Client: My target is the pentacotripeptide-repeat region of a PRORP domain-containing protein from Amygdaloideae, and my binder is a nanobody.

Target sequence: MKLLRSSSNPWRGYAISRVFGALFYSTEVLPSSSSPPFELLHSRIWQIRNPRDSILPVLRQWRVEGGDVKQPELQGFIKRLRGYRRYCHALQISEWMSDEMKHVLRPGDIAVRLDLTSKVHGLEEAERYFDSIPESLKVVPVYGALLYCYAKHNCLEKAESVFEKMKELGFLKVPLCYNTMLNLYSQMGKHGKPLRM

Starting design: QVQLVESGGGLVQAGGSLRLSCAASGSISGIVAMGWYRQAPGKERELVAAITSDGTTNYADSVKGRFTISRDNAKNTVYLQMNSLKPEDTAVYYCNFVTLGERGRRTVLVEYWGKGTPVTVSS

This is the structural model for those sequences.
Amino acid sequence: MKLLRSSSNPWRGYAISRVFGALFYSTEVLPSSSSPPFELLHSRIWQIRNPRDSILPVLRQWRVEGGDVKQPELQGFIKRLRGYRRYCHALQISEWMSDEMKHVLRPGDIAVRLDLTSKVHGLEEAERYFDSIPESLKVVPVYGALLYCYAKHNCLEKAESVFEKMKELGFLKVPLCYNTMLNLYSQMGKHGKPLRM
Amino acid sequence: QVQLVESGGGLVQAGGSLRLSCAASGSISGIVAMGWYRQAPGKERELVAAITSDGTTNYADSVKGRFTISRDNAKNTVYLQMNSLKPEDTAVYYCNFVTLGERGRRTVLVEYWGKGTPVTVSS
């Protein structure tokens, strides 16, 4: 078994993850809010030095102080935390966004939570989360995230099953899913697995 | 209690059109997605079309290019325009809303279903 970040493959893990991020979110950057309120919250979040410390007290205190934080800003924090591999903190914000702020999650948000769940809690918990999603919300980004999770964990049989399901649903319109499977086959040393186009 | 009320079904000749609508009766908030499923006799229910709160649409391959889903957020209503109907489209059509709900402190996704509206496409 090969870890994505330690693989002899060039940048497949990080590059694929960033491409998934672009596919599953609009290309929103961190909000260019007025400096003092937003930059202060950003600073407090980044000052958390111990990965075991929860980010949630920082967010709750910000609200007590009368600060506001909107869904695009939270999505920006999640994206940035993922870039620094602070997955536990990113997942905390994702859950806080729905559980406490009551924001309506978009398919991209669901896809990101699925990916984060797999990274923080493992594949079995990510599978349970995926199974809880109504079929009307299992669109391209959500299936793409599941495929990526199986590929990252070298679960060839499950990755192939998801890929065939995406083909059945007409979801294979972009090269990312094919590249994910090609990379998985390369890591497992298998040759000649055809991809249907 | 929220009930989904479908309308617009019926009998139509092949090549014809129908427009289904589905509105929520009662107060509903936190809608994440709206959609249409169908179930032909002896077959499993399948997703036909869905539209998410951000406007993203998803269609079964068998209906792409012929069916169009749309919504009116002010009325909490979802529509399905069905053109170029085929006998294979004959089914009971169910509308579906997905909302945010709560289980303890956690937010969960809750589904609401209509009772269904029959659509028959004669050859």
């Amino acid at each position: 078994m090969k870890l994505l970040r330690s693989s002899s493959n060039p940048w497949r893990g990080y590059a694929i993850s960033r491409v998934f991020g672009a596919l599953f979110y609009s290309t929103e950057v961190l909000p260019s809010s007025s400096s003092p309120p937003f930059e202060l919250l950003h600073s407090r979040i980044w000052q958390i030095r111990n990965p075991r410390d929860s980010i949630l007290p920082v967010l709750r205190q910000w609200r007590v102080e009368g600060g506001d934080v909107k869904q695009p800003e939270l999505q920006g924090f999640i994206k940035r935390l993922r870039g620094y591999r602070r997955y536990c903190h990113a997942l905390q914000i994702s859950e806080w966004m729905s559980d406490e702020m009551k924001h309506v999650l978009r398919p991209g948000d669901i896809a990101v939570r699925l990916d984060l769940t797999s990274k923080v809690h493992g594949l079995e918990e990510a599978e349970r989360y995926f199974d809880s999603i109504p079929e009307s919300l299992k669109v391209v980004p959500v299936y793409g995230a599941l495929l990526y999770c199986y590929a990252k964990h070298n679960c060839l049989e499950k990755a192939e099953s998801v890929f065939e399901k995406m083909k059945e649903l007409g979801f294979l319109k972009v090269p990312l899913c094919y590249n994910t499977m090609l990379n998985l086959y390369s890591q497992m040393g298998k040759h000649g697995k055809p991809l249907r186009m | 209690q929220v009930q989904l009320v479908e309308s617009g079904g019926g009998l139509v000749q092949a090549g014809g059109s129908l427009r289904l609508s589905c509105a929520a009766s009662g107060s509903i908030s936190g809608i994440v997605a709206m959609g249409w499923y169908r179930q032909a006799p002896g077959k499993e229910r399948e997703l036909v079309a869905a539209i998410t709160s951000d406007g993203t649409t998803n269609y079964a391959d068998s209906v792409k290019g012929r069916f169009t889903i749309s919504r009116d957020n002010a009325k909490n209503t979802v529509y399905l325009q069905m053109n170029s109907l085929k006998p294979e489209d004959t089914a009971v059509y169910y509308c579906n809303f997905v909302t945010l709900g709560e289980r303890g402190r956690r937010t969960v996704l809750v589904e609401y279903w209509g009772k269904g509206t029959p659509v028959t496409v004669s050859s």

How does this design sit on the target?

Consultant: Every structure here is computed, and every effect reflects a model's assessment of the interface rather than a measurement. Numbering is sequential along each chain, with no antibody scheme.

The binder's Val32, Ala33, Val98, Leu100, Leu109 and Glu111 cover a nonpolar patch formed by target Val104, Pro134 and Leu137. In CDR3, Glu102, Arg105 and Arg106 form salt bridges with target Lys102, Glu100 and Asp99, respectively. CDR2 reaches target Arg106, Pro107 and Val139, while framework residues Tyr37 and Leu47 meet target Glu135 and Ser136.

Client: Val98 in CDR3 rests against target Pro134. Does Val98→Ile undermine what the parent sequence, the best design so far, does well?

Consultant: Yes, predicted binding is far worse. No reliable bound arrangement emerges, which suggests there is little room for an extra carbon against the proline.

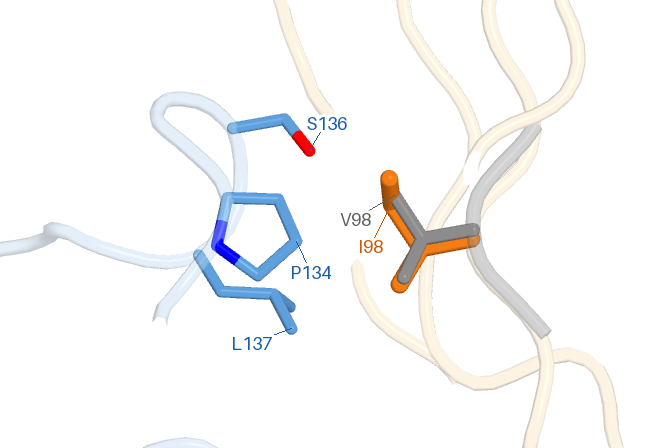
Val98→Ile is shown near target Pro134, Ser136 and Leu137, with the old side chain gray, the new one orange and target residues blue. The close-ups each come from a single predicted structure, whose polar contacts are dashed; the discussion ignores those that don't recur across predictions.

Client: Asn58 in CDR2 touches target Val139 and Phe171. Would binding be better or worse after Asn58→Trp?

Consultant: Much worse, by the prediction, and the binder's placement becomes uncertain. Those neighbors are hydrophobic, but the large indole may not fit among them.

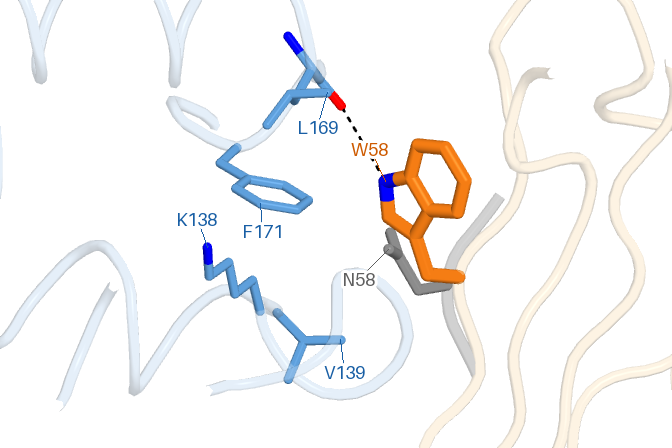
Asn58→Trp is shown with target Lys138, Val139, Leu169 and Phe171.

Client: Thr107 in CDR3 hydrogen-bonds to target Asp99 and the backbone of Ser98. Claim: the Thr107→Ile candidate binds better than the parent sequence. Agree or disagree?

Consultant: Disagree; it is expected to bind far worse, with no dependable pose. Isoleucine keeps the branched shape but lacks the hydroxyl, so lost hydrogen bonding is the likely cost.

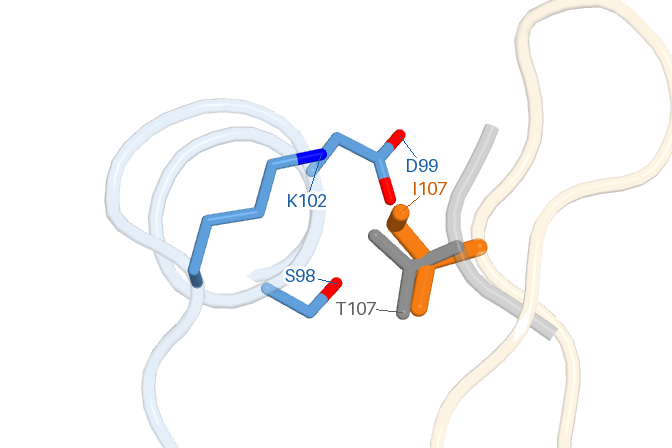
Thr107→Ile is shown with target Ser98, Asp99 and Lys102.

Client: Asp54 in CDR2 lies against the target's Arg106. After Asp54→Ser, does binding go down?

Consultant: Yes, predicted binding drops sharply, and the complex is no longer well defined. A negative charge beside that arginine may matter, even without a modelled salt bridge.

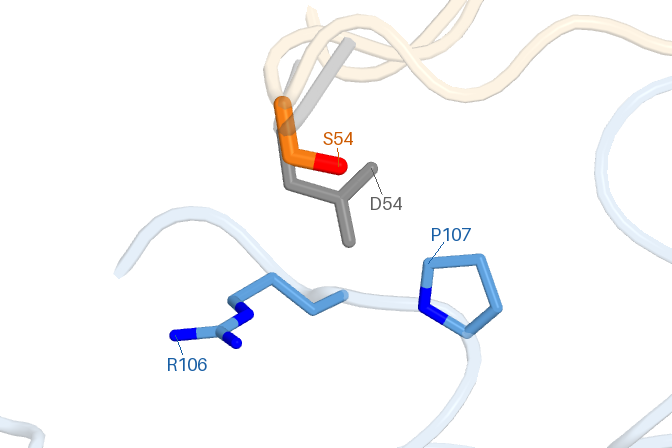
Asp54→Ser is shown with target Arg106 and Pro107.

Client: Ala50 in CDR2 contacts target Ser136. Say what Ala50→Val does to the interaction.

Consultant: It greatly loosens the modelled interaction, leaving no trustworthy pose. Binder Tyr37 and Leu47 also gather around that serine, so two more methyl groups probably crowd it.

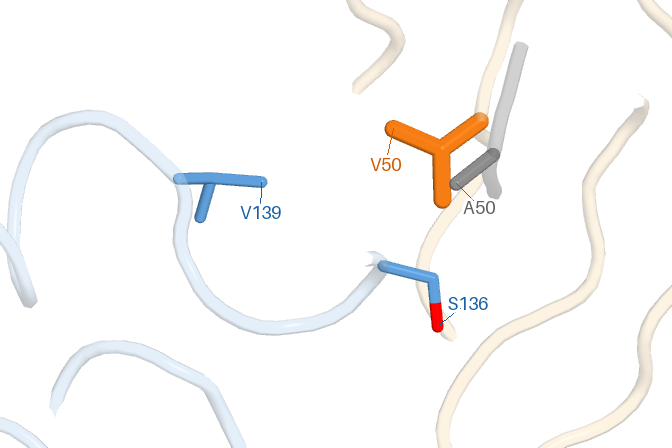
Ala50→Val is shown with target Ser136 and Val139.

Client: Back to binder Asn58, beside target Val139 and Phe171. Does Asn58→Phe undermine the parent sequence?

Consultant: Yes, severely in the prediction, which cannot place the binder with confidence. Together with the tryptophan result, this suggests the site needs something small or polar.

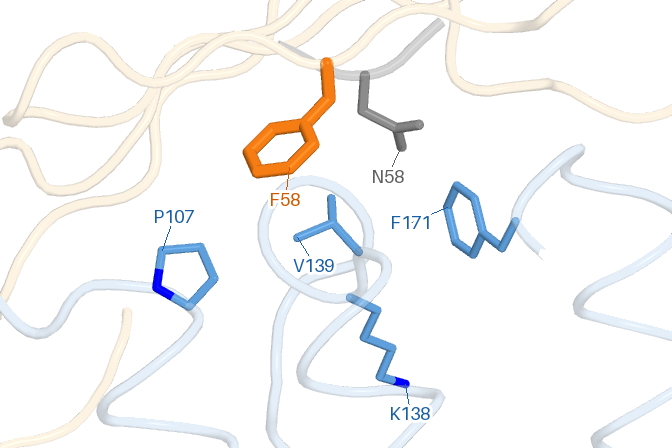
Asn58→Phe is shown with target Pro107, Lys138, Val139 and Phe171.

Client: The binder's own Arg106, in CDR3, forms a salt bridge with target Asp99. Better or worse after Arg106→Asn?

Consultant: Far worse, as computed, with no clear binding mode. A short, neutral amide presumably cannot replace arginine's reach and charge at this acidic stretch of helix.

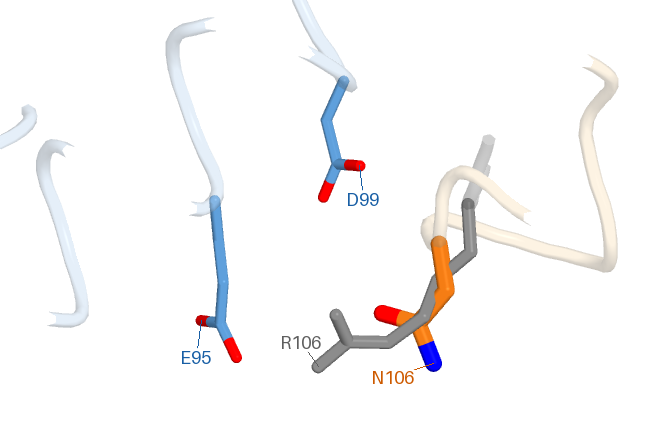
Binder Arg106→Asn is shown with target Glu95 and Asp99.

Client: Gly30 in CDR1 only grazes target Val104. Suppose I claim that Gly30→Asn improves binding. Do you agree?

Consultant: I disagree; predicted binding is much worse, and the pose is unreliable. So faint a contact doesn't explain that, though the loop may depend on glycine's backbone freedom.

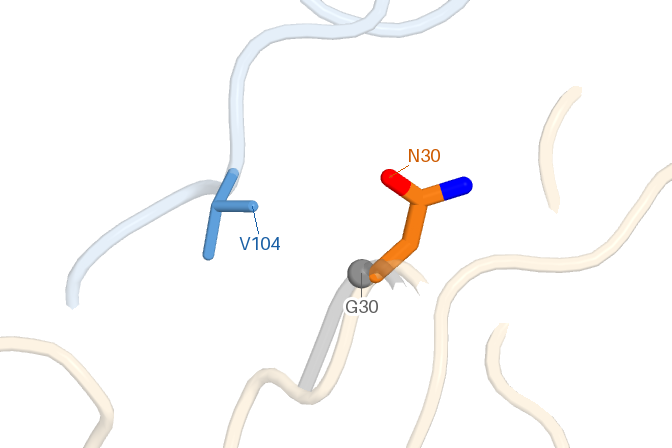
Gly30→Asn is shown with target Val104.

Client: Leu100 in CDR3 leans on target Val104. Does binding fall after Leu100→Gly?

Consultant: Yes, it is predicted to fall, though less steeply than with the earlier mutations. Glycine keeps no consistent contact with the target. An unfavorable approach between binder Arg105 and target Arg60 also disappears, but that apparently cannot make up for the missing side chain.

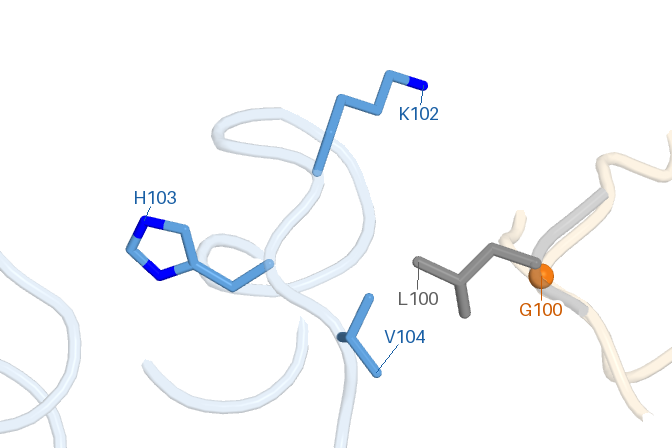
Leu100→Gly is shown with target Lys102, His103 and Val104.

Client: Thr52 in CDR2 sits against target Pro107. What does Thr52→Leu do to the interaction?

Consultant: It tightens the predicted interaction, so this candidate becomes the parent sequence. Leu52 keeps target Pro107 and also reaches Leu137, probably because a longer nonpolar side chain can span the two.

Elsewhere, binder Asp61 gains a salt bridge with target Lys173, and binder Arg105 is no longer close to target Arg60. Binder Ala33 and Asn58 lose touch with target Leu137 and Phe171, respectively.

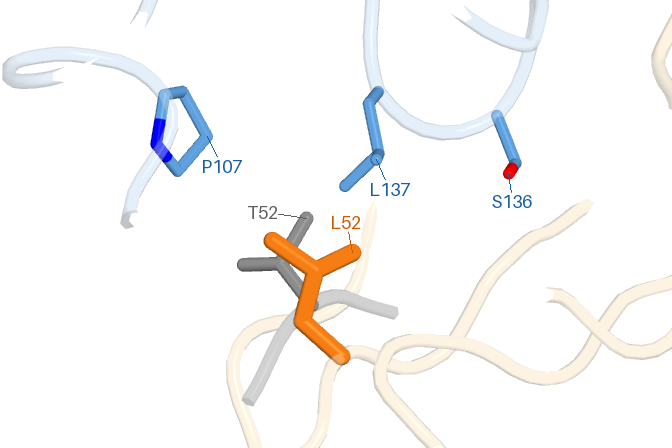
Thr52→Leu is shown with target Pro107, Ser136 and Leu137.

Client: Val32 in CDR1 nestles against target Val104 and Leu137. Does Val32→Tyr undermine the new parent sequence?

Consultant: Yes, expected binding is far weaker, and no convincing complex forms. Valine seems to fill a compact hydrophobic space that cannot take a large ring with a polar tip.

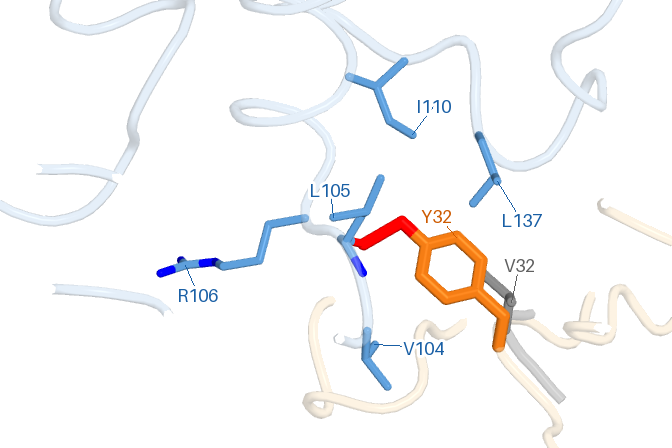
Val32→Tyr is shown with target Val104, Leu105, Arg106, Ile110 and Leu137.

Client: In the current parent sequence, Leu109 of CDR3 contacts target Pro134. Would Leu109→Phe bind better or worse?

Consultant: Better, according to the prediction, and it is carried forward with Leu52. The ring touches target Ile110, Ile133, Pro134 and Leu137, and binder Ala33 regains its contact with that leucine. Phenylalanine likely fills a hydrophobic hollow that the old side chain leaves partly empty.

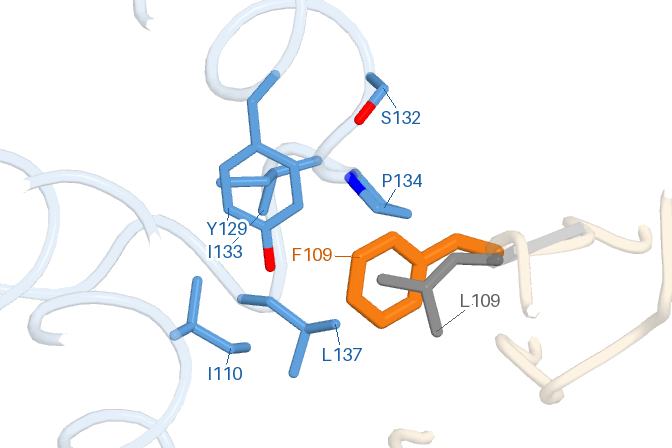
Leu109→Phe is shown with target residues including Ile110, Ile133, Pro134 and Leu137.

Client: Glu111 in CDR3 also lies on target Pro134. Claim: the Glu111→Gln candidate beats the parent sequence. Agree or disagree?

Consultant: Disagree; computed binding is about equal, so Glu111 stays. Glutamine makes the same proline contact, suggesting that shape matters more than charge here.

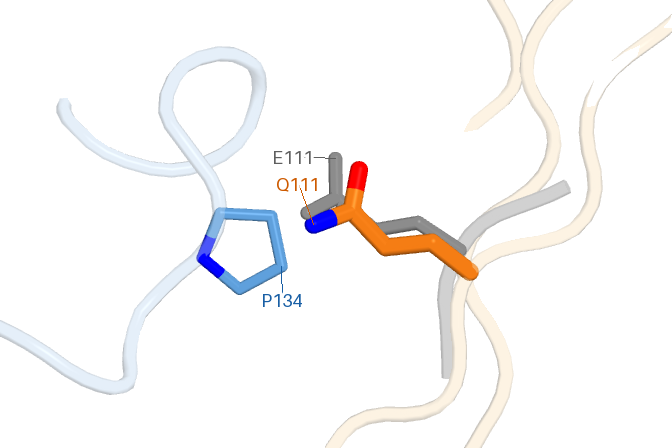
Glu111→Gln is shown with target Pro134.

Client: At that same contact with target Pro134, does binding go down after Glu111→Tyr?

Consultant: Yes, modelled binding goes down a long way. Tyrosine still touches the proline, but binder Ala33 loses target Leu137 and binder Tyr37 loses target Glu135, while binder Asn58 gains a hydrogen bond to the backbone of target Ser136. The bulky ring may nudge the binder out of its close fit.

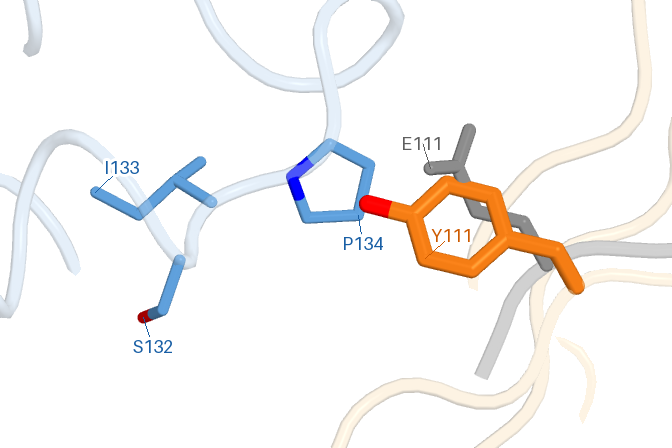
Glu111→Tyr is shown with target Ser132, Ile133 and Pro134.

Client: Binder Asp54 now only brushes target Arg106 and Pro107. Tell me what Asp54→Glu does to the interaction.

Consultant: Nothing notable; the predicted interaction holds, and Asp54 stays. Glutamate just skims target Pro107. Tolerating glutamate but not serine fits a preference for negative charge, although those candidates come from different parent sequences.

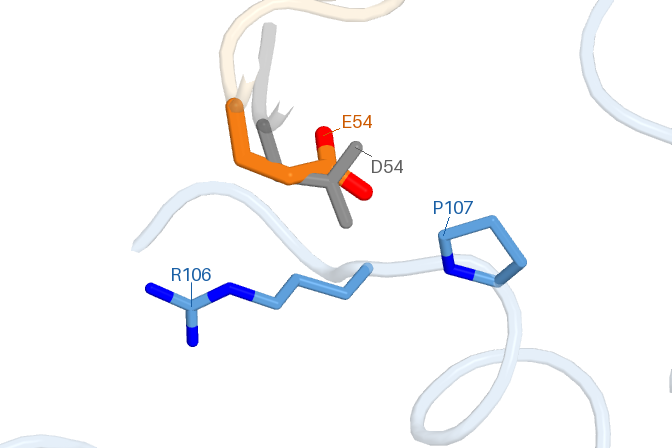
Asp54→Glu is shown with target Arg106 and Pro107.

Client: Leu100 in CDR3 now makes only a glancing contact with target His103. Does Leu100→Gln undermine what the parent sequence does well?

Consultant: No, it builds on it, with better predicted binding, and the mutation is kept. Gln100 hydrogen-bonds to the backbone of target His103 and Leu105 and lies against Val104 and Leu105. Binder Thr107 also gains hydrogen bonds to target Ser98 and the backbone of Asp99.

This target loop seems to reward both reach and polarity: glycine offers no side chain, leucine offers reach alone, and glutamine adds an amide that can pair with exposed backbone.

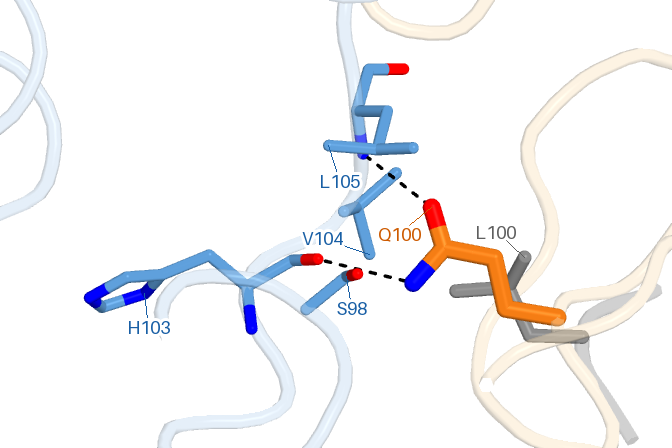
Leu100→Gln is shown with target Ser98, His103, Val104 and Leu105.

Client: Which design is best overall?

Consultant: The one combining Thr52→Leu, Leu109→Phe and Leu100→Gln. It is predicted to bind far better than the starting design, and its interface is modelled with confidence.

Final design: QVQLVESGGGLVQAGGSLRLSCAASGSISGIVAMGWYRQAPGKERELVAAILSDGTTNYADSVKGRFTISRDNAKNTVYLQMNSLKPEDTAVYYCNFVTQGERGRRTVFVEYWGKGTPVTVSS

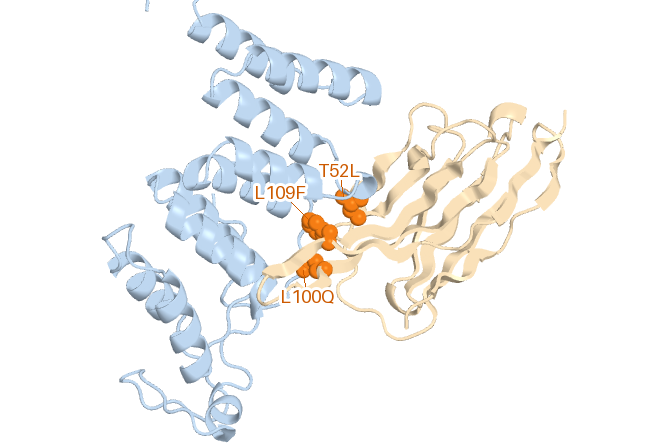
The whole final complex is shown with the target pale blue, the binder pale orange and the side chains that differ from the start as orange spheres.

Client: What does this target want from a binder?

Consultant: The predictions favor fuller hydrophobic coverage around target Leu137, with leucine at binder position 52 bridging to target Pro107 and phenylalanine at 109 reaching target Ile110 and Ile133. Along the target stretch from Glu95 to Leu105, they favor polar partners: Gln100 for the loop backbone, Thr107 for Ser98 and Asp99, and the binder's Arg106 for salt bridges with Glu95 and Asp99. Binder Glu102 also pairs with target Lys102, though no candidate tests it.

On the binder, an acidic residue appears preferable at 54, and either glutamate or glutamine suits 111. The predictions favor keeping Gly30, Val32, Ala50 and Val98 compact, and they argue against aromatic rings at 32, 58 and 111 or stripping the side chain from 100. Extra bulk seems to help only where the target leaves room for it.